Fitting a nanobody to a DUF551 domain-containing protein

The site on this DUF551 domain-containing protein from Pseudomonadota posed a mixed chemical problem. Tryptophans, methionines and leucines lay among charged side chains and loop backbone, so a binder had to cover greasy surface without leaving polar groups stranded. All structures and binding outcomes here came from computation, not experiment.

Target sequence: MSEQAYRAAVDAAVARWRLDRRGEPLTCLAFDGALPGRCHENAAAYVTKHGGEVVRGFLVMHPDGWPEVWVMPHSVVRTETGLVDVTLPADQLRWLGFYPLLDAIDGFEKLAQRFTRESRPIAL

Starting nanobody: EVQLVESGGGLVQPGGSLTLSCAASGFDSSPGMMAWYRQAPGKKRELVAGIILGMFPAYADSVKGRFTISRDNAKNSVYLQMNSLRAEDTAVYYCAAQSADSPPSYDDLDYWGQGTLVTVSS

Computed backbone of the complex, before any changes:
């Protein structure tokens, strides 16, 4: 499977959840005091010190040759130059799609309850 | 050169437990995914469990709830905790890995270990 075909398959799977977004690129940004696994706290702390806006959404992973899609709730920071991730290292971000959830907080929390704090496979 | 070294195989009674280990070396960066496959005599090799980026575990239906995959990113090592073992779990277990530079795939991983035998017998 080509990289382009892989990314298209992830977008197609995400469309079934009515997120109405294509995957957005994330830039890795090192942040002193960031804690592993604490994406919301890290994003909030970054915004407090440096400005920007916390953006909530989902990370999505769909490995080729596997019938399930992983979905993980995630928080990043919108800056003037785009979306930055202050939690995950760059080599982990490359094959992850980030899909912002722009609906009301109730919509995000409902979807997040469907998915655990850890990644959760969903059958296609 | 990339090397995958399995350990921890052996003979165990039904209902017993066993832990397999696989250490990866020789990657320029950490592997993007690591997995365990198994092959019983006369059968095709099949995925048992895999983990992508240390974050996304996958399990074959036949082992869900009994096996747990985990990864130590600092050591580039993956572990398979096998509980409630059954006779049908008897196989050669192979560690496999793929570079982070490739799209994640459970089809035809690039690197394979030599295998470790697990025998579940009374």

Residues were numbered sequentially along each chain, not by an antibody scheme. Initially, the nanobody's CDR2 loop lay against target M61, W70 and L96, while CDR3 reached from target W95 to D64 and W66. Each design was made from the best so far, called the reference, and compared with it.

The first design changed F to D at position 56 in CDR2 and S to A at position 105 in CDR3. F56 had rested against target M61, W70 and L96, and S105 against target D64. Predicted affinity fell sharply, and no reliable bound arrangement emerged. Placing a carboxylate in a hydrophobic patch was a likely cost, although the mutations were not tested separately.

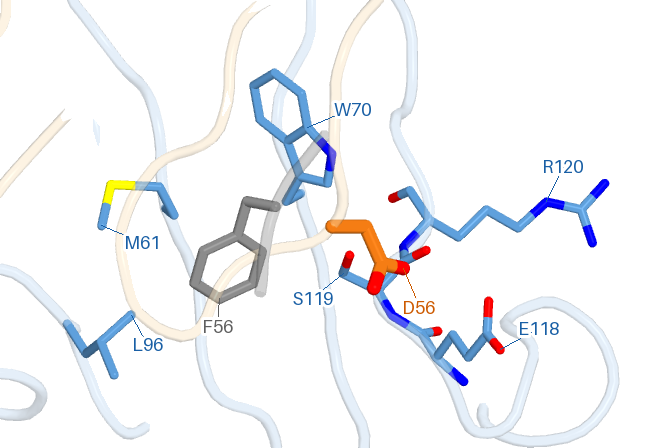
F to D at position 56, overlaid on the earlier pose near target M61, W70 and L96, with the old side chain gray, the new one orange and the target blue. Here and below, any dashes link polar atoms that lie close in one sampled model; the text follows the consensus of the predictions, so the two can differ.

The next design combined F to S at position 56 with Y to K at position 106 in CDR3. F56 had covered that same patch, while Y106 had touched target P63 and W66 and shared a backbone hydrogen bond with target D64. Predicted binding was greatly reduced. The nanobody again could not be placed with confidence, plausibly because both loops had lost aromatic packing surface.

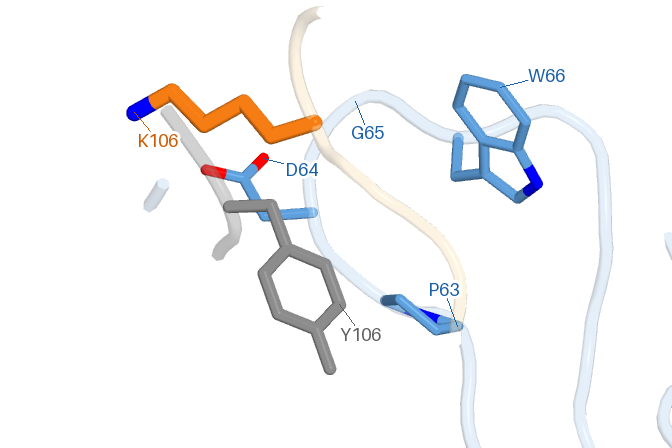
Y to K at position 106, beside target P63, D64 and W66.

Another design paired Y to F at position 106 with D to R at position 107. Y106 had lain against target P63 and W66, and D107 near the like charge of target D64. Computed binding went up, making this the reference. F106 preserved the tyrosine's contacts, while R107 touched target G65 and formed a salt bridge with D64. Binder L53 and S105 also gained hydrogen bonds. Turning repulsion into attraction probably helped, and the tyrosine hydroxyl appeared dispensable, but neither effect was isolated.

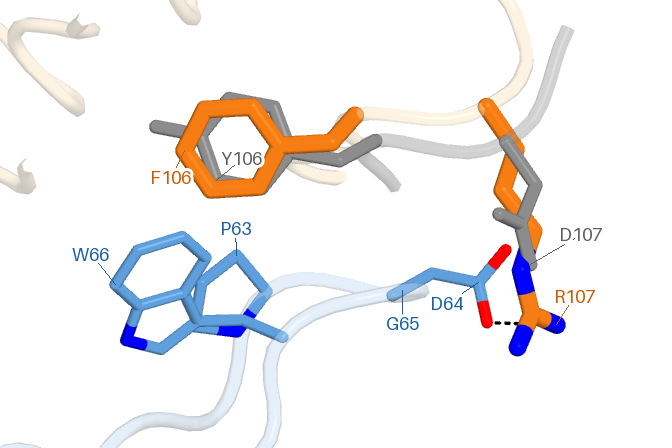
Y to F at position 106 and D to R at position 107, along target P63 to W66.

Next came S to K at position 30 in CDR1 and P to W at position 104 in CDR3. S30 had grazed target D91, whereas P104 had nestled among target M61, P63 and W95. Predicted affinity fell. K30 found no lasting partner, W104 lost target P63, and binder L53 lost packing and its hydrogen bond to target Q92. The bulky indole may have disturbed the fit of neighboring CDR2.

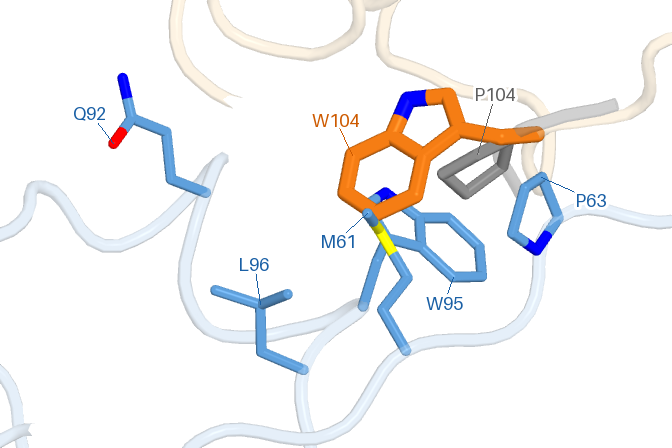
P to W at position 104, with target M61, P63 and W95.

A single mutation followed, P to L at position 103, where the CDR3 proline had leaned on target W95. Predicted binding was essentially unchanged, and the reference stayed. Leucine met the same tryptophan, suggesting that this contact did not require a proline ring.

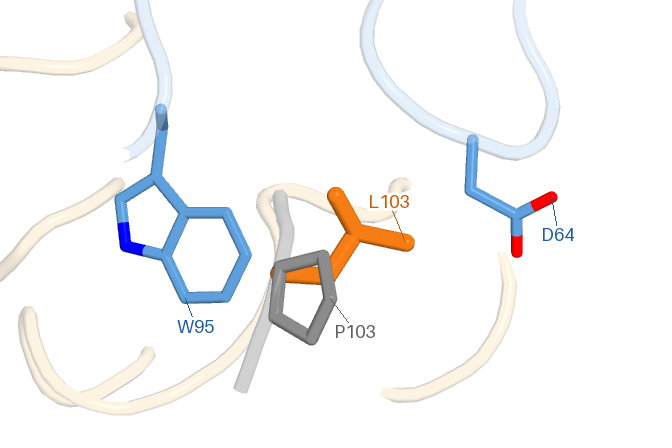
P to L at position 103, near target D64 and W95.

The following design changed G to T at position 32 in CDR1, P to H at position 57 in CDR2 and P to R at position 103. G32 had lacked a stable contact, P57 had touched target R117, and P103 target W95. Predicted affinity rose, and all three were carried forward. T32 and R103 both lay against target W95, H57 brushed target W70, and binder L53 reached target M61. Fuller coverage of W95 was one possible explanation, though no single mutation could be credited.

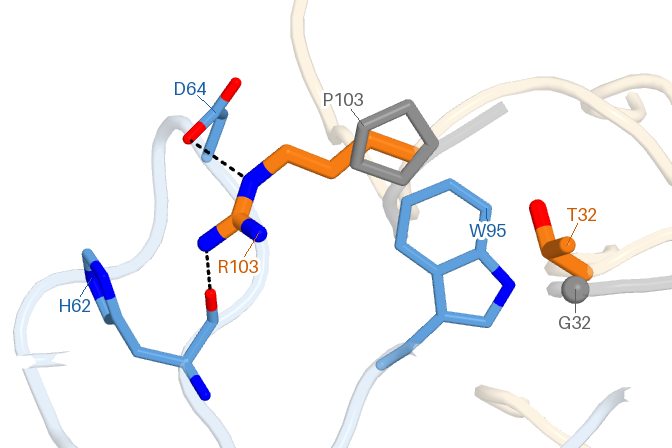
P to R at position 103 and G to T at position 32, with target H62, D64 and W95.

Within CDR3, A to L at position 100 was then combined with R to L at position 103. A100 had only skimmed target W95, while R103 had packed against it. Computed binding went down. L103 still met W95 and L100 reached target D91, but binder L53 lost target M61. A greasy side chain beside an aspartate may have been a poor match, or the arginine may have offered something leucine could not.

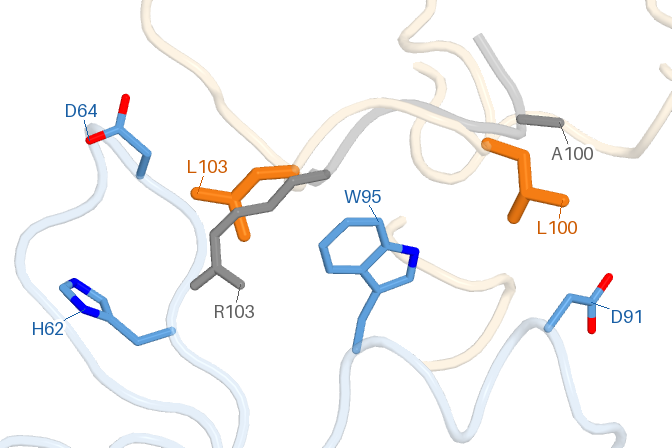
R to L at position 103 and A to L at position 100, near target D64, D91 and W95.

Another design carried P to M at position 104 and R to H at position 107. P104 had contacted target M61, P63 and W95, while R107, in this reference, had touched only target G65. Predicted binding was reduced. M104 kept the proline's partners, but H107 had no steady one, and binder L53 and M55 lost some packing. A more flexible loop or the missing arginine could have been responsible.

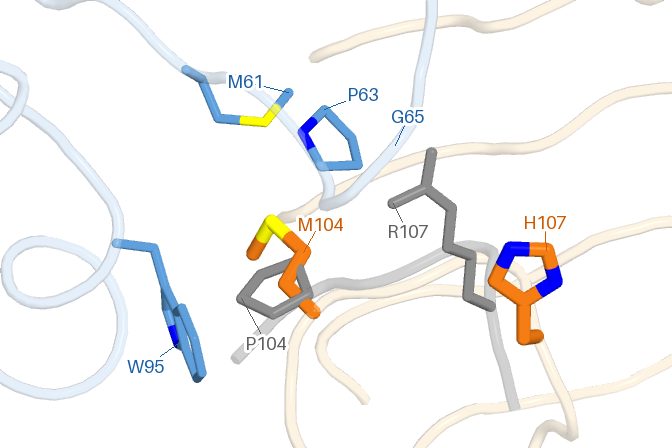
P to M at position 104 and R to H at position 107, with target M61, P63, G65 and W95.

Next were L to F at position 53 in CDR2 and R to P at position 107. L53 had touched target M61, W95 and L96, its backbone hydrogen bonding to target Q92, and R107 had met target G65. Predicted affinity fell steeply. F53 lost M61 and the hydrogen bond, P107 held no contact, and binder T32 and M55 lost packing. The ring may have fitted poorly against the target helix, while proline may have strained CDR3.

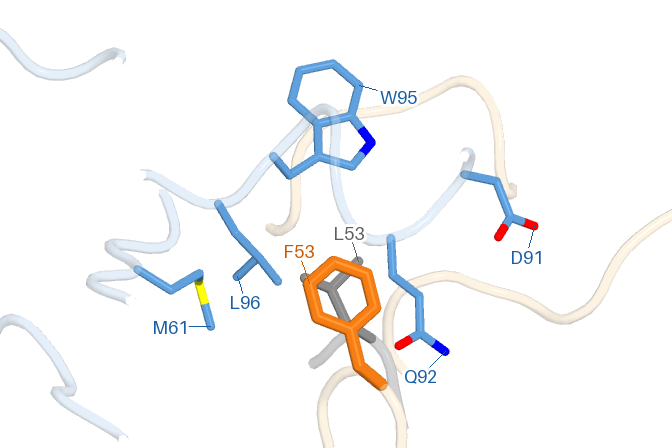
L to F at position 53, among target M61, Q92, W95 and L96.

A further design changed S to M at position 102, S to T at position 105 and F to R at position 106. These CDR3 serines had made only glancing contacts, while F106 had rested on target P63 and W66. Computed binding went down. M102 hardly reached target W95, T105 hydrogen bonded to the backbone of target D64, and R106 exchanged target P63 for G65. Binder T32, P104 and R107 also lost contacts, so the aromatic ring may have helped seat the wider interface.

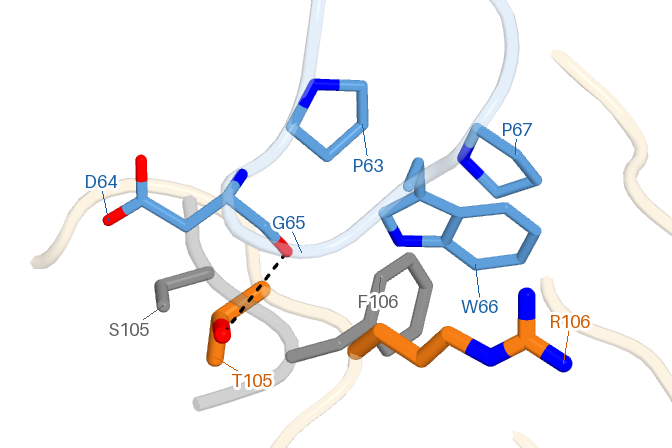
F to R at position 106 and S to T at position 105, along target P63 to P67.

Then came S to G at position 29 in CDR1 and I to V at position 52 in CDR2. S29 had lacked a regular partner, and I52 had touched target W70. Predicted binding was improved, and this became the reference. G29 remained unengaged, V52 met target M61 as well as W70, and binder F106 also reached W70. The smaller valine perhaps let the surfaces settle closer, although glycine could have contributed through loop shape.

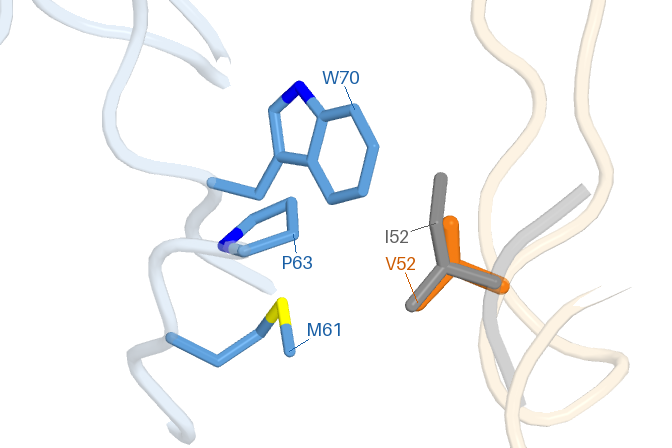
I to V at position 52, near target M61, P63 and W70.

The next mutation was L to P at position 109, a CDR3 residue with no persistent target contact. Predicted affinity rose, and the proline was kept. It made no steady contact either, though binder V52 gained target P63. The contacts offered little explanation, but proline restricts the backbone and might have favored the loop's bound shape.

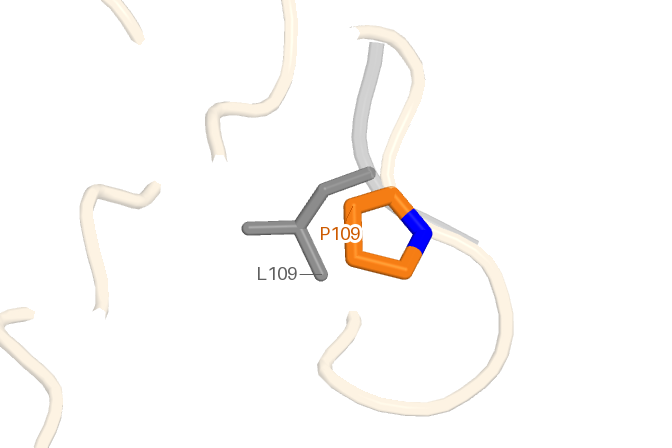
L to P at position 109, with no target residue near enough to draw.

Another design combined F to Y at position 56, H to Q at position 57 and S to K at position 105. F56 had covered target M61, W70, M72 and L96, the H57 backbone had hydrogen bonded to target R117, and S105 to target D64. Computed binding went down markedly. The nanobody shifted, both hydrogen bonds disappeared, and Y56 left target M61 and L96 while reaching F115. The hydrophobic patch may have accommodated a hydroxyl poorly, but the other mutations could also have mattered.

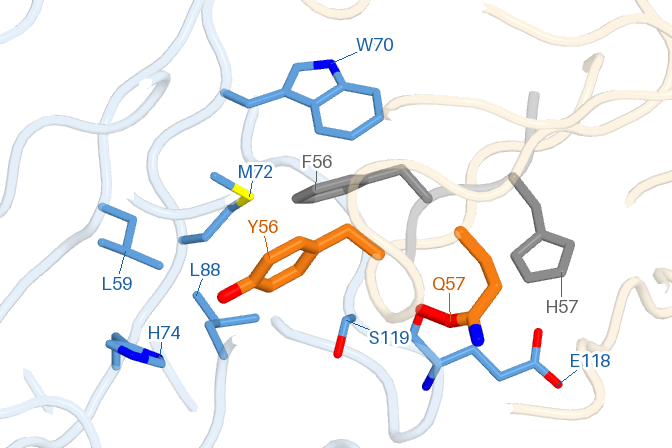
F to Y at position 56 and H to Q at position 57, with target W70, M72, E118 and S119.

P to N at position 104 was then tried alone. The proline had fitted against target M61, P63 and W95. Predicted binding was strongly reduced. N104 kept the backbone hydrogen bond to target D64 but lost W95. Together with the tryptophan and methionine designs, this suggested a need for a residue at once compact, rigid and nonpolar.

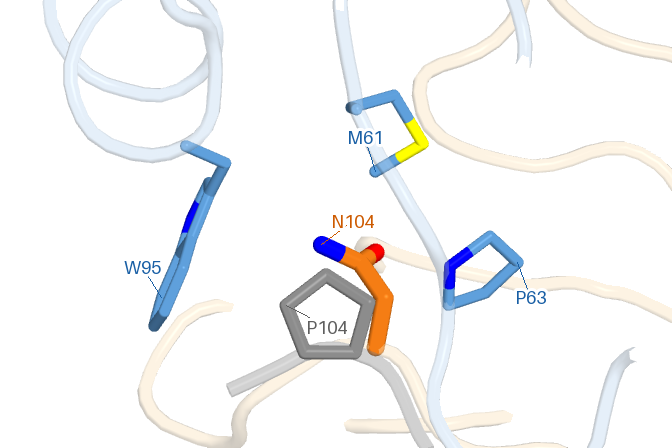
P to N at position 104, with target M61, P63 and W95.

The following design changed T to G at position 32 and F to M at position 106. T32 had touched target W95, and F106 target P63, W66 and W70. Predicted affinity fell. G32 lost its contact, and M106 kept the backbone hydrogen bond but packed only against W66. Each mutation removed packing surface, so either could have contributed.

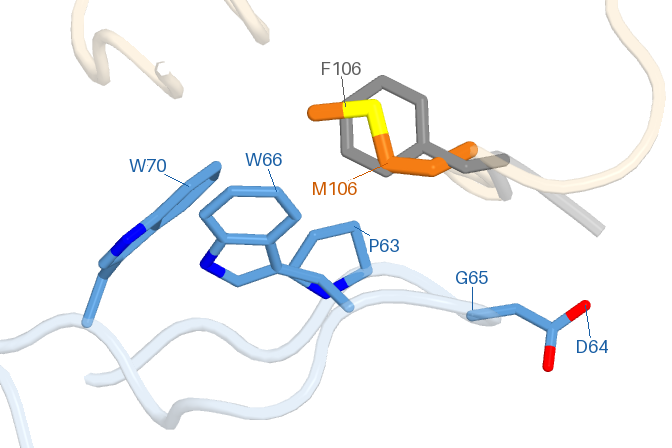
F to M at position 106, near target P63, W66 and W70.

The best design overall was the one that introduced P109, and its predicted binding was greatly improved over the start, with a confidently modelled interface. It also carried G29, T32, V52, H57, R103, F106 and R107.

Final nanobody: EVQLVESGGGLVQPGGSLTLSCAASGFDGSPTMMAWYRQAPGKKRELVAGIVLGMFHAYADSVKGRFTISRDNAKNSVYLQMNSLRAEDTAVYYCAAQSADSRPSFRDPDYWGQGTLVTVSS

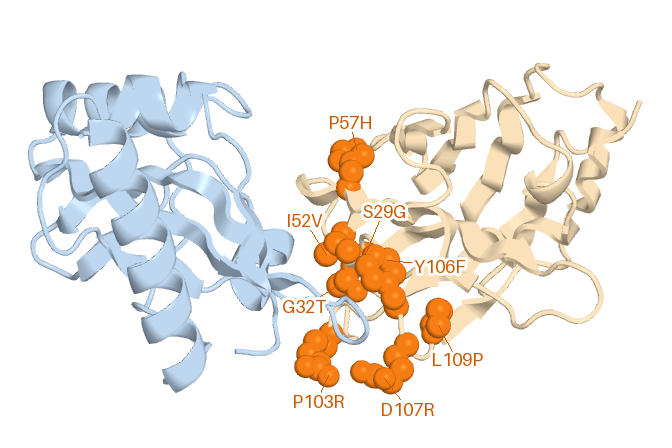
The final complex, with the target pale blue, the nanobody pale orange and the side chains that differ from the start as orange spheres.

The predictions favored a closely fitted hydrophobic center, with binder V52, L53, M55 and F56 covering the patch around target M61, W70, M72 and L96. In CDR3 they favored proline at 104, an aromatic ring at 106 against target P63 and W66, and proline at 109 outside the contact surface. Binder T32 helped cover target W95, while position 103 reached it with varied side chains. At the polar edge, binder D101 paired with target R94, and target D64 was met by a small hydrogen bond donor at 105 and arginine at 107, whose salt bridge appeared in only some models. The clearest mutation to avoid was asparagine at 104. Combined mutations also argued against polar residues at 56, extra bulk at 53 or 104, a nonaromatic residue at 106 and negative charge beside target D64.